# A nanobody against Shewanella glycerate kinase

Target, glycerate kinase (possibly a single domain of it): MQYRIYILDVSPWGCGFQGEVAAQCDNGAPVWFYYQGNDQQAKQRFPINQWVTVELFGRLAKANLQTDIIEHRQSLQFPKHNCHFEASGQIVEITQTPDDTVYLLRSSFTLPFDNELGTSPISRGHWVNVTGELWATNWQT

Starting nanobody: QVQLQESGGGLVQAGGSLRLSCAASGSIVSNNAVTWYRQAPGKQREWVATMGADGSTMYASSVEGRFTLSRDNAKNTVYLQMNSLKPEDTAVYYCNLLIGEVHYWGQGTQVTVSS

Modelled complex:
């Protein structure tokens, strides 16, 4: 899924092939994401103070059912001030691939994720809280 | 239409504190992200901190732990509390409001930190 985001900062980790990006969605919501790949290519792909289109994916994610029926919430937050996210919303799509199951969360920001660390059965229509890491995908092609 | 006014800049000794204000028209602060940037002479504009509409905050690594965002929705104002100021923090500070994909800028307020 592609997202239009405004680049605030790019912070390489120093190894030359990983780093993180601080950005804003078109609704102003803050977004942090990791990239894996060449740092110079990342700076060109994610130029500071410009709008770009990016594919984002929630990895090492864990979804749990929301238990508070009054507070069915749709949010995306980065409480550790890094690319670890906490999101809430409704599962609207589940896609089986030969390699993975991909869950689509409708939140303030629609997000695909892998539920790799999930321990509960999750179905379309469920309201969930999701934690995980946000990553740029398919950005080096 | 959209009006942003920064205030609270000035001259301060290293280790001192300042509080910047970004006042906006209407209920815009509670509904949209507000971002602080800074620009020193001869340098590119640098992201400092962002408060999302939901009250979430993000800080650049150079200021985390020293700068704190807050807001007063009744006054439609976002504050940047700047503590433990360093000469490297000397810059014109701008607030920015994002509505849709359009960025609105204030005129800036000068912060000067002397050694």

The site spans target strands bearing Arg4, Tyr6, Leu8, Gln24, Pro30, Trp32 and Trp51, with Asp26, Asn27 and His81 in adjoining loops. All structures and binding outcomes here are computed predictions, not measurements.

Numbering is sequential along each chain, and all substitutions are in the nanobody. Each variant is built on and compared with the reference, the best design so far.

## CDR2 and the neighbouring loops

Q: What comes of Ala33 to Phe in CDR1 with Asp54 to Lys in CDR2?

A: The pair is expected to reduce affinity sharply. Ala33 rests against target Gly28, while Asp54 grazes target Leu76. The variant has no reliable pose, perhaps because a ring cannot fit so near the target's backbone.

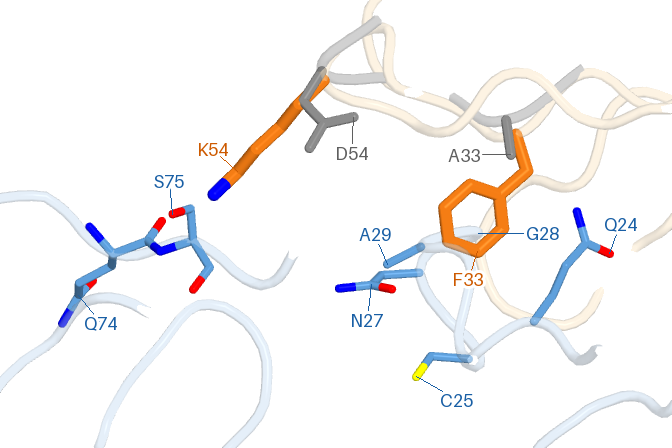
Ala33 to Phe and Asp54 to Lys overlaid on the reference pose near target Gly28 and Ser75, with old side chains gray, new ones orange and target residues blue. These views use one predicted model apiece and draw its polar contacts as dashes; the text counts only contacts that most of the models share.

Q: How about Asp54 to Trp with Leu98 to Lys in CDR3?

A: A large drop in affinity is expected. Leu98 lies against target Gln24 and Trp51, where burying a charge could be costly, though no dependable complex emerges to show this.

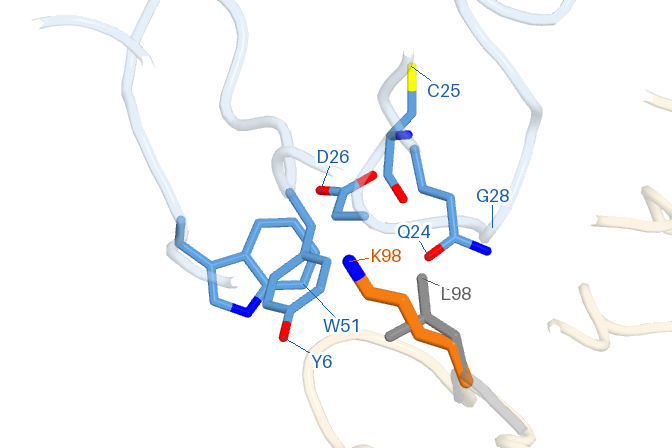
Leu98 to Lys overlaid on the reference pose, near target Gln24 and Trp51.

## CDR3 and the surface around target Asp26

Q: What do Ala53 to Ser in CDR2 and His103 to Phe in CDR3 do?

A: They are expected to enhance affinity, and both carry forward. His103 meets only target Tyr6, whereas Phe also reaches Trp51, plausibly suiting this aromatic patch better. Ser53 hydrogen-bonds to the backbone of target Asn27, where Ala has no steady contact. Either may help, despite the loss of nanobody Thr35's hydrogen bond to target Gln24.

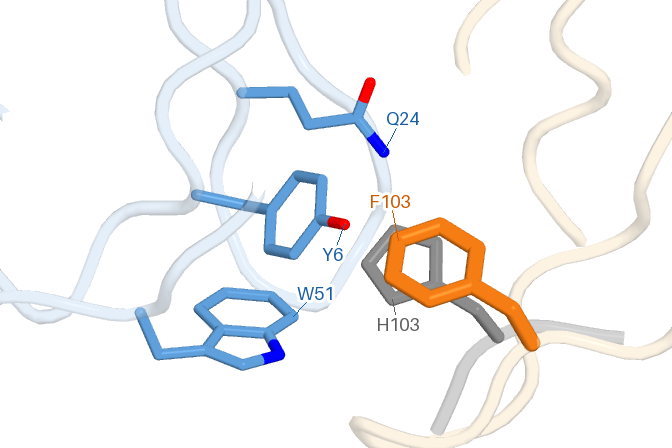
His103 to Phe beside target Tyr6 and Trp51.

Q: And Tyr59 to Leu in CDR2 with Leu98 to Phe?

A: Expected affinity falls steeply, with no convincing pose. Tyr59 only brushes target Trp32 and His81, but Leu98 now nestles against target Asp26 and Trp51, where a rigid ring may fit poorly.

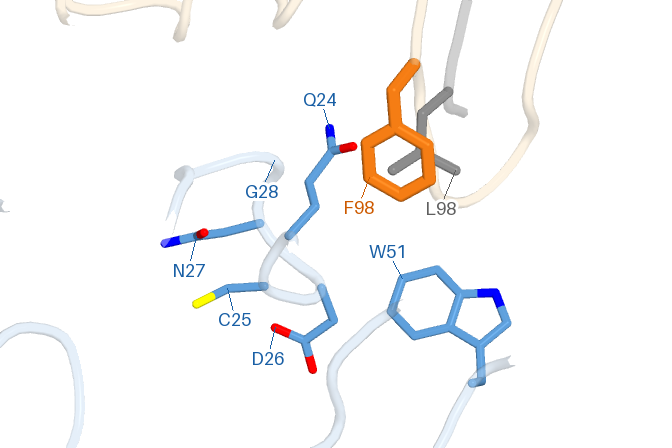
Leu98 to Phe near target Asp26 and Trp51.

Q: What follows from Ile28 to Ser and Ala33 to Gly in CDR1, Tyr59 to Val, and Gly100 to Asp in CDR3?

A: This variant is expected to enhance affinity and becomes the reference. Gly33 trades packing on target Gly28 for a backbone hydrogen bond with Asn27, suggesting that losing the methyl lets the chains approach. Asp100 turns a glancing contact with target Asp26 into another backbone bond, although two negative charges now sit close.

Val59 settles against target His81, and nanobody position 28 makes no steady contact either way. Thr35 regains its bond to target Gln24, while Ser53 loses its hold on the target. No single substitution can take the credit.

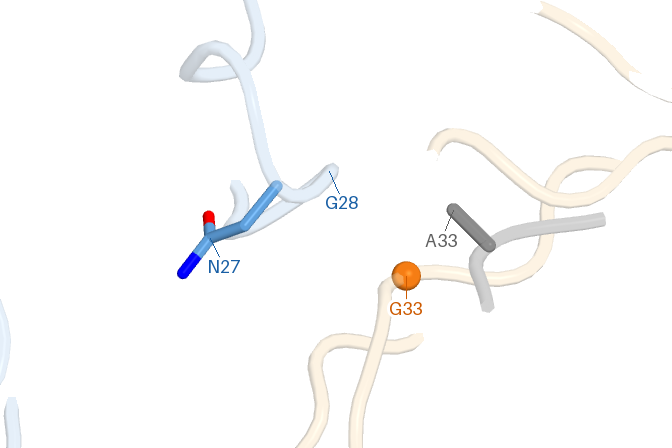
Ala33 to Gly beside target Asn27 and Gly28.

Q: What about Ser53 to Ala with Asp100 to Ser?

A: Enhanced affinity is expected, so both are kept. Ser100 preserves the backbone bond with target Asp26 without the like charge, the likeliest explanation. Neither residue at 53 has a steady contact here, and nanobody Val59 gains a backbone hydrogen bond to target His81.

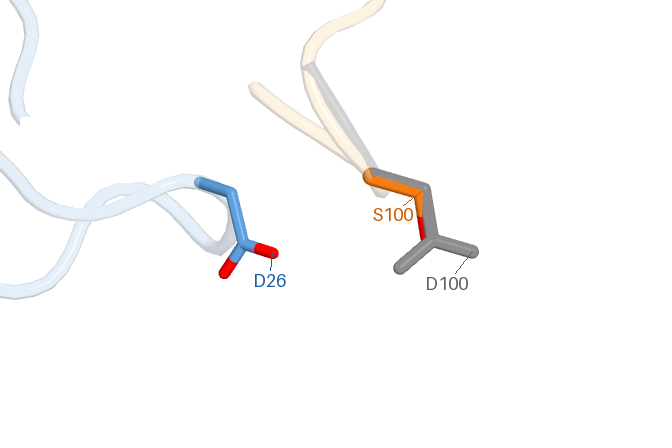
Asp100 to Ser beside target Asp26.

## CDR2 and CDR3 along the target's strands

Q: How does Gly52 to Arg in CDR2 fare with Ser100 to Tyr?

A: It is expected to reduce affinity greatly, and no trustworthy pose results. Gly52 skims target Gly28, Ala29 and Pro30, probably leaving little room for Arg. Tyr might also disturb position 100's backbone bond with target Asp26.

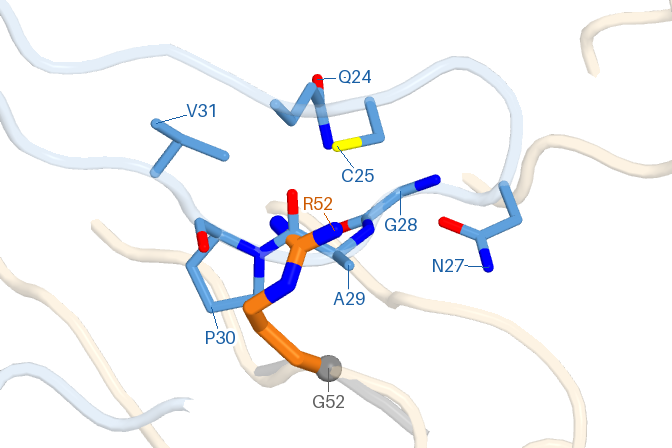
Gly52 to Arg overlaid on the reference pose, near target Gly28, Ala29 and Pro30.

Q: What of Val59 to Ile plus, in CDR3, Leu98 to Tyr, Ile99 to Val and Phe103 to Tyr?

A: Much lower affinity is expected, and the model cannot place the nanobody with confidence. Leu98 fits among target Gln24, Asp26, Asn27, Gly28 and Trp51, so crowding by Tyr is one suspect. The milder changes also affect contacts: Val59 with target His81, Phe103 with Tyr6 and Trp51, and Ile99, faintly, with Asp26.

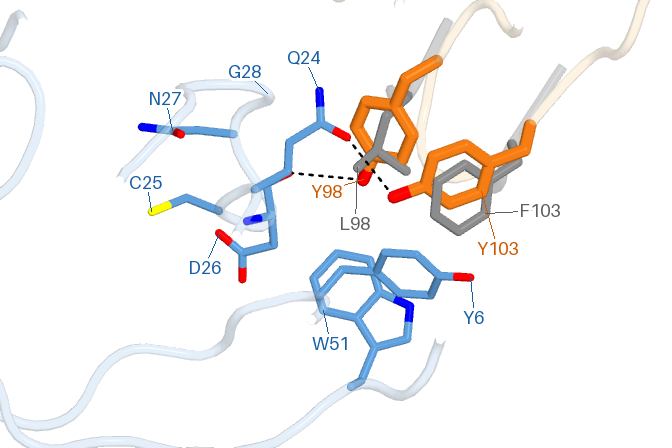
Leu98 to Tyr and Phe103 to Tyr near target Tyr6, Gln24 and Trp51.

Q: What happens with Thr50 to Tyr and Met58 to Leu, both in CDR2?

A: Together they are expected to reduce affinity severely, leaving no credible pose. Thr50 lightly touches target Leu8, Gln24, Gly28 and Pro30, a space Tyr may overfill. Met58 covers target Pro30, Val31 and Trp32, and Leu keeps its nonpolar character.

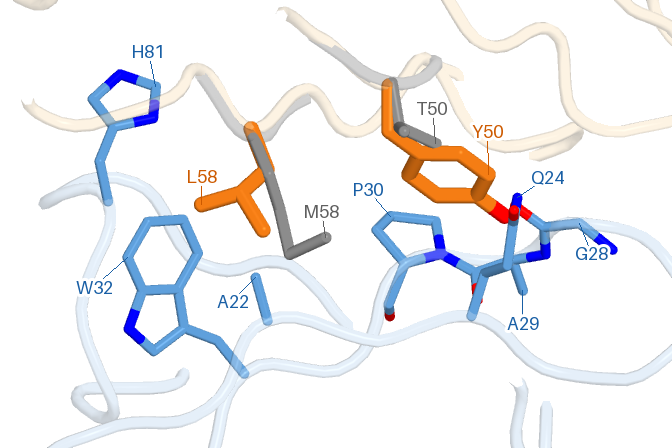
Thr50 to Tyr and Met58 to Leu overlaid on the reference pose, near target Gln24, Pro30 and Trp32.

Q: And Val59 to Tyr with the CDR3 substitutions Ser100 to Gly, Glu101 to Arg and Val102 to Thr?

A: The expected loss of affinity is large, and the binding mode is unresolved. Glu101 forms a salt bridge with target Arg4, which Arg would probably repel. Val59 and Ser100 revert to their starting residues, putting bonds to target His81 and Asp26 at risk. Val102 has no steady contact.

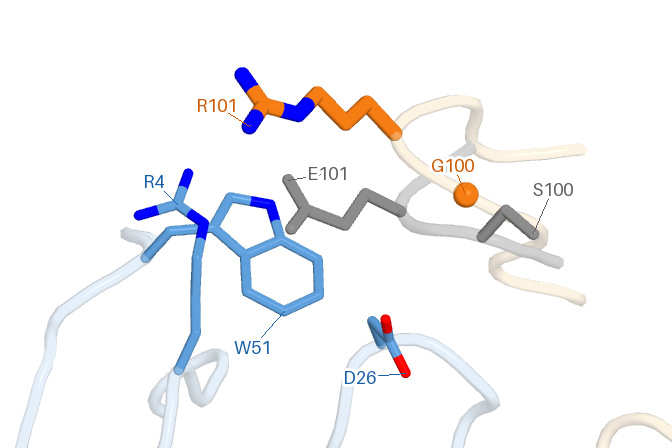
Glu101 to Arg and Ser100 to Gly overlaid on the reference pose, near target Arg4 and Asp26.

## Around target Asp26 and Asn27

Q: What is the effect of Gly33 to Asn with Asp54 to Met?

A: These are expected to reduce affinity substantially. Asn33 still hydrogen-bonds to target Asn27 and adds packing on Gly28 and Ala29, but Gly's backbone-to-backbone link is gone. In the reference, Asp54 hydrogen-bonds to the backbone of target Leu76, whereas Met merely grazes Gln77. The lost bonds may outweigh the extra packing.

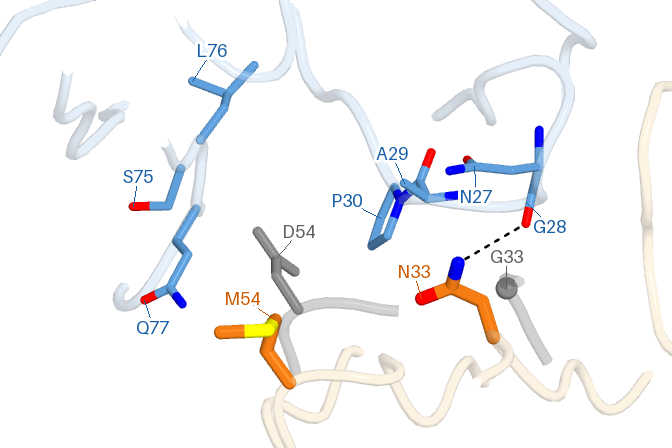
Gly33 to Asn and Asp54 to Met near target Asn27, Gly28, Leu76 and Gln77.

Q: How about Gly33 to Asp with Leu98 to Phe?

A: Affinity is expected to fall far, with no settled pose. Both add bulk against the target's Asp26 to Gly28 turn, possibly disrupting position 33's backbone bond and position 98's close fit.

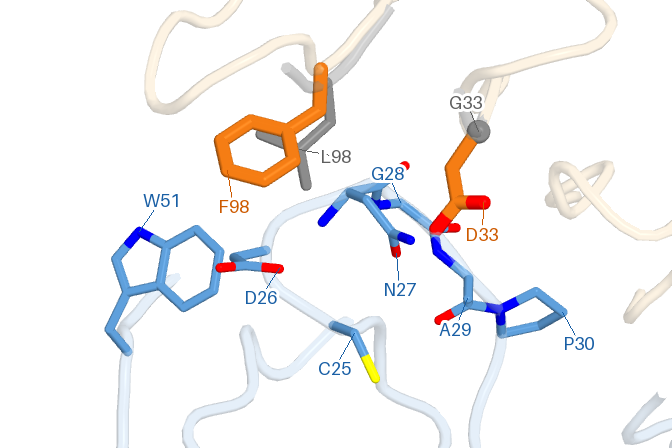
Gly33 to Asp and Leu98 to Phe overlaid on the reference pose, near target Asp26, Asn27 and Gly28.

Q: What about Gly52 to Arg with Glu101 to Asp?

A: A major reduction in affinity is expected, again without a reliable complex. Asp keeps the charge but may be too short to reach target Arg4. Crowding by Arg52 near target Pro30 could equally be responsible.

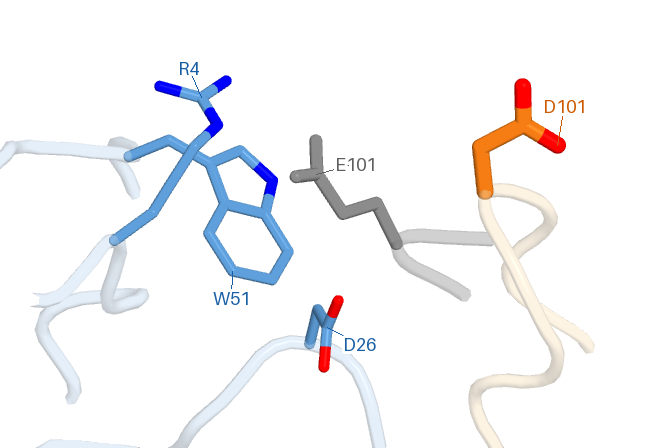
Glu101 to Asp overlaid on the reference pose, near target Arg4, Asp26 and Trp51.

## From target Gln24 to Gln77

Q: What comes of Thr35 to Lys in CDR1 with Ser56 to Phe in CDR2?

A: The variant is expected to reduce affinity markedly and has no dependable pose. Thr35 hydrogen-bonds to target Gln24 and Ser56 leans on target Gln77, contacts that much larger side chains may not preserve.

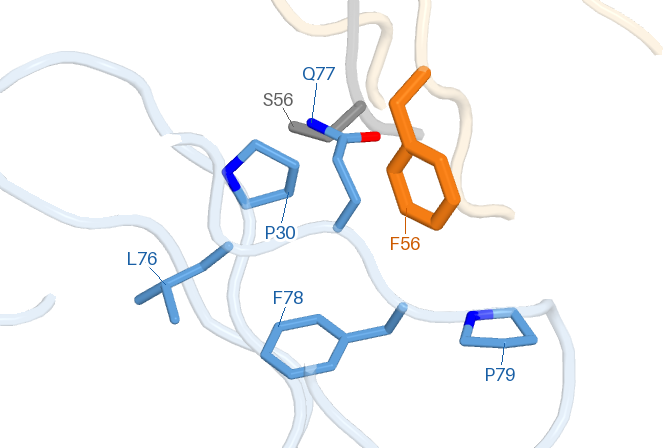
Ser56 to Phe near target Pro30 and Gln77.

Q: And Thr50 to Tyr with Asp54 to Glu?

A: Far weaker affinity is expected, with the pose uncertain. Tyr50 may again crowd target Gln24 and Pro30, while the longer Glu could miss Asp54's bond to target Leu76.

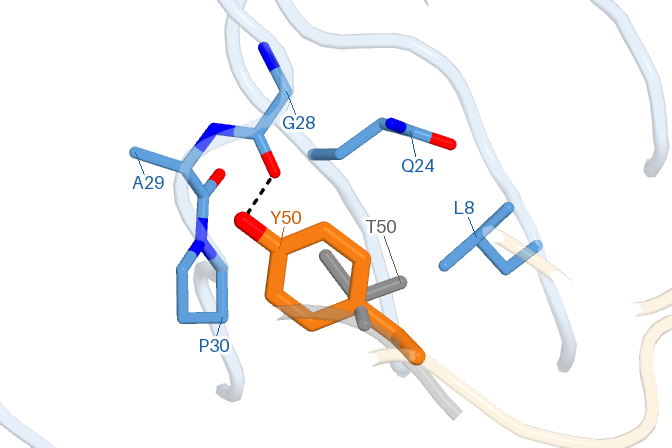
Thr50 to Tyr near target Leu8, Gln24 and Pro30.

Q: What do Met58 to Leu and Leu98 to His do?

A: They are expected to reduce affinity. Leu58 retains Met's contacts and adds target Ala22 and Phe78. His98 hydrogen-bonds to the backbone of target Cys25 and Asp26 but gives up packing on Gln24, Asn27 and Gly28. Nanobody Val59 and Glu101 also lose backbone bonds, suggesting a poorer overall fit.

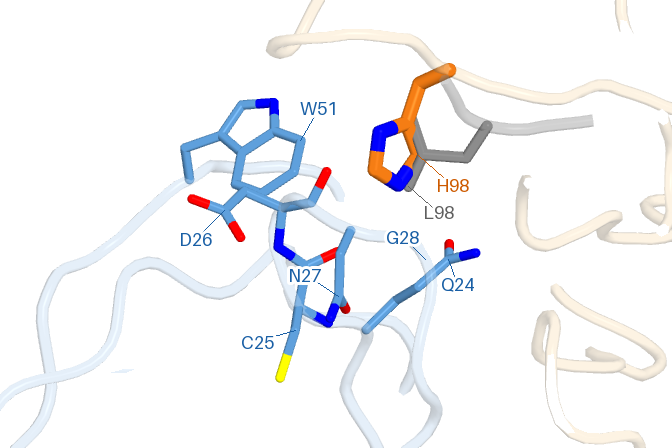
Leu98 to His near target Cys25, Asp26 and Trp51.

Q: How do Asp54 to Val, Ser56 to Trp, Met58 to Thr and Leu98 to Tyr fare?

A: A steep fall in affinity is expected, and no clear pose forms. Val lacks Asp's hydrogen-bonding side chain, Thr offers target Trp32 less nonpolar surface, and the rings may crowd target Gln77 and Trp51. Their effects cannot be separated.

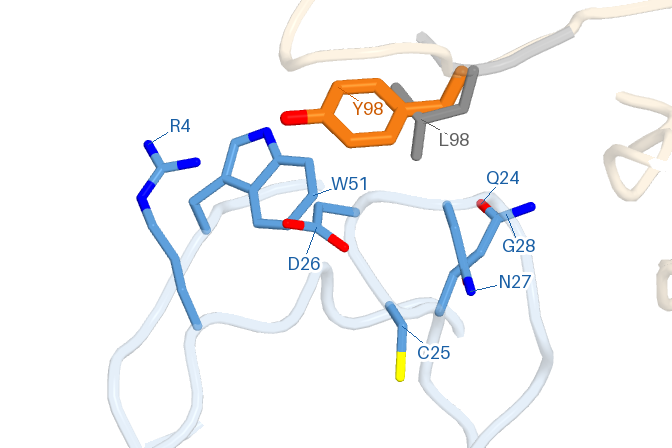
Leu98 to Tyr near target Gln24, Asp26 and Trp51.

## The whole interface

The best design carries Ile28 to Ser, Ala33 to Gly, Tyr59 to Val, Gly100 to Ser and His103 to Phe. These are expected to enhance affinity greatly over the start, and the interface is modelled with confidence.

Final nanobody: QVQLQESGGGLVQAGGSLRLSCAASGSSVSNNGVTWYRQAPGKQREWVATMGADGSTMVASSVEGRFTLSRDNAKNTVYLQMNSLKPEDTAVYYCNLLISEVFYWGQGTQVTVSS

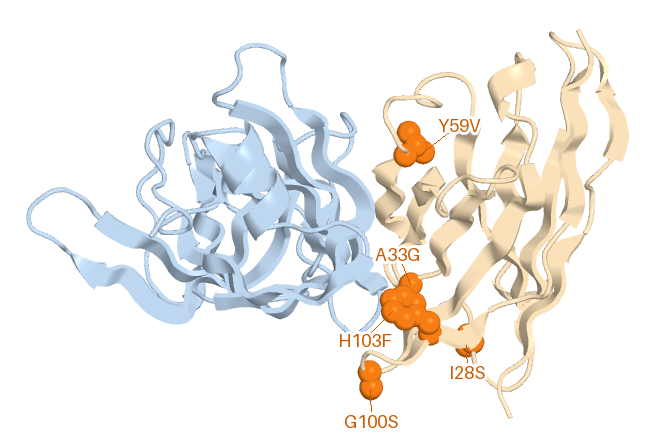
The final complex, with the target pale blue, the nanobody pale orange and side chains that differ from the start as orange spheres.

The predictions favor a close, backbone-to-backbone approach to target Asp26 and Asn27, using nanobody Gly33 and a small, neutral Ser100. Around this they favor nonpolar packing: Leu98 and Phe103 on target Trp51, framework Trp47 and Met58 on target Trp32, and Val59 on target His81. Short polar side chains add hydrogen bonds, Thr35 to target Gln24 and Asp54 to target Leu76, while Glu101 pairs with target Arg4.

They disfavor added bulk at nanobody positions 33, 35, 50, 52 and 56, rings or charge at 98, an acid at 100, and replacing Asp54 or Glu101. Because every variant combines substitutions, each of these preferences is an inference.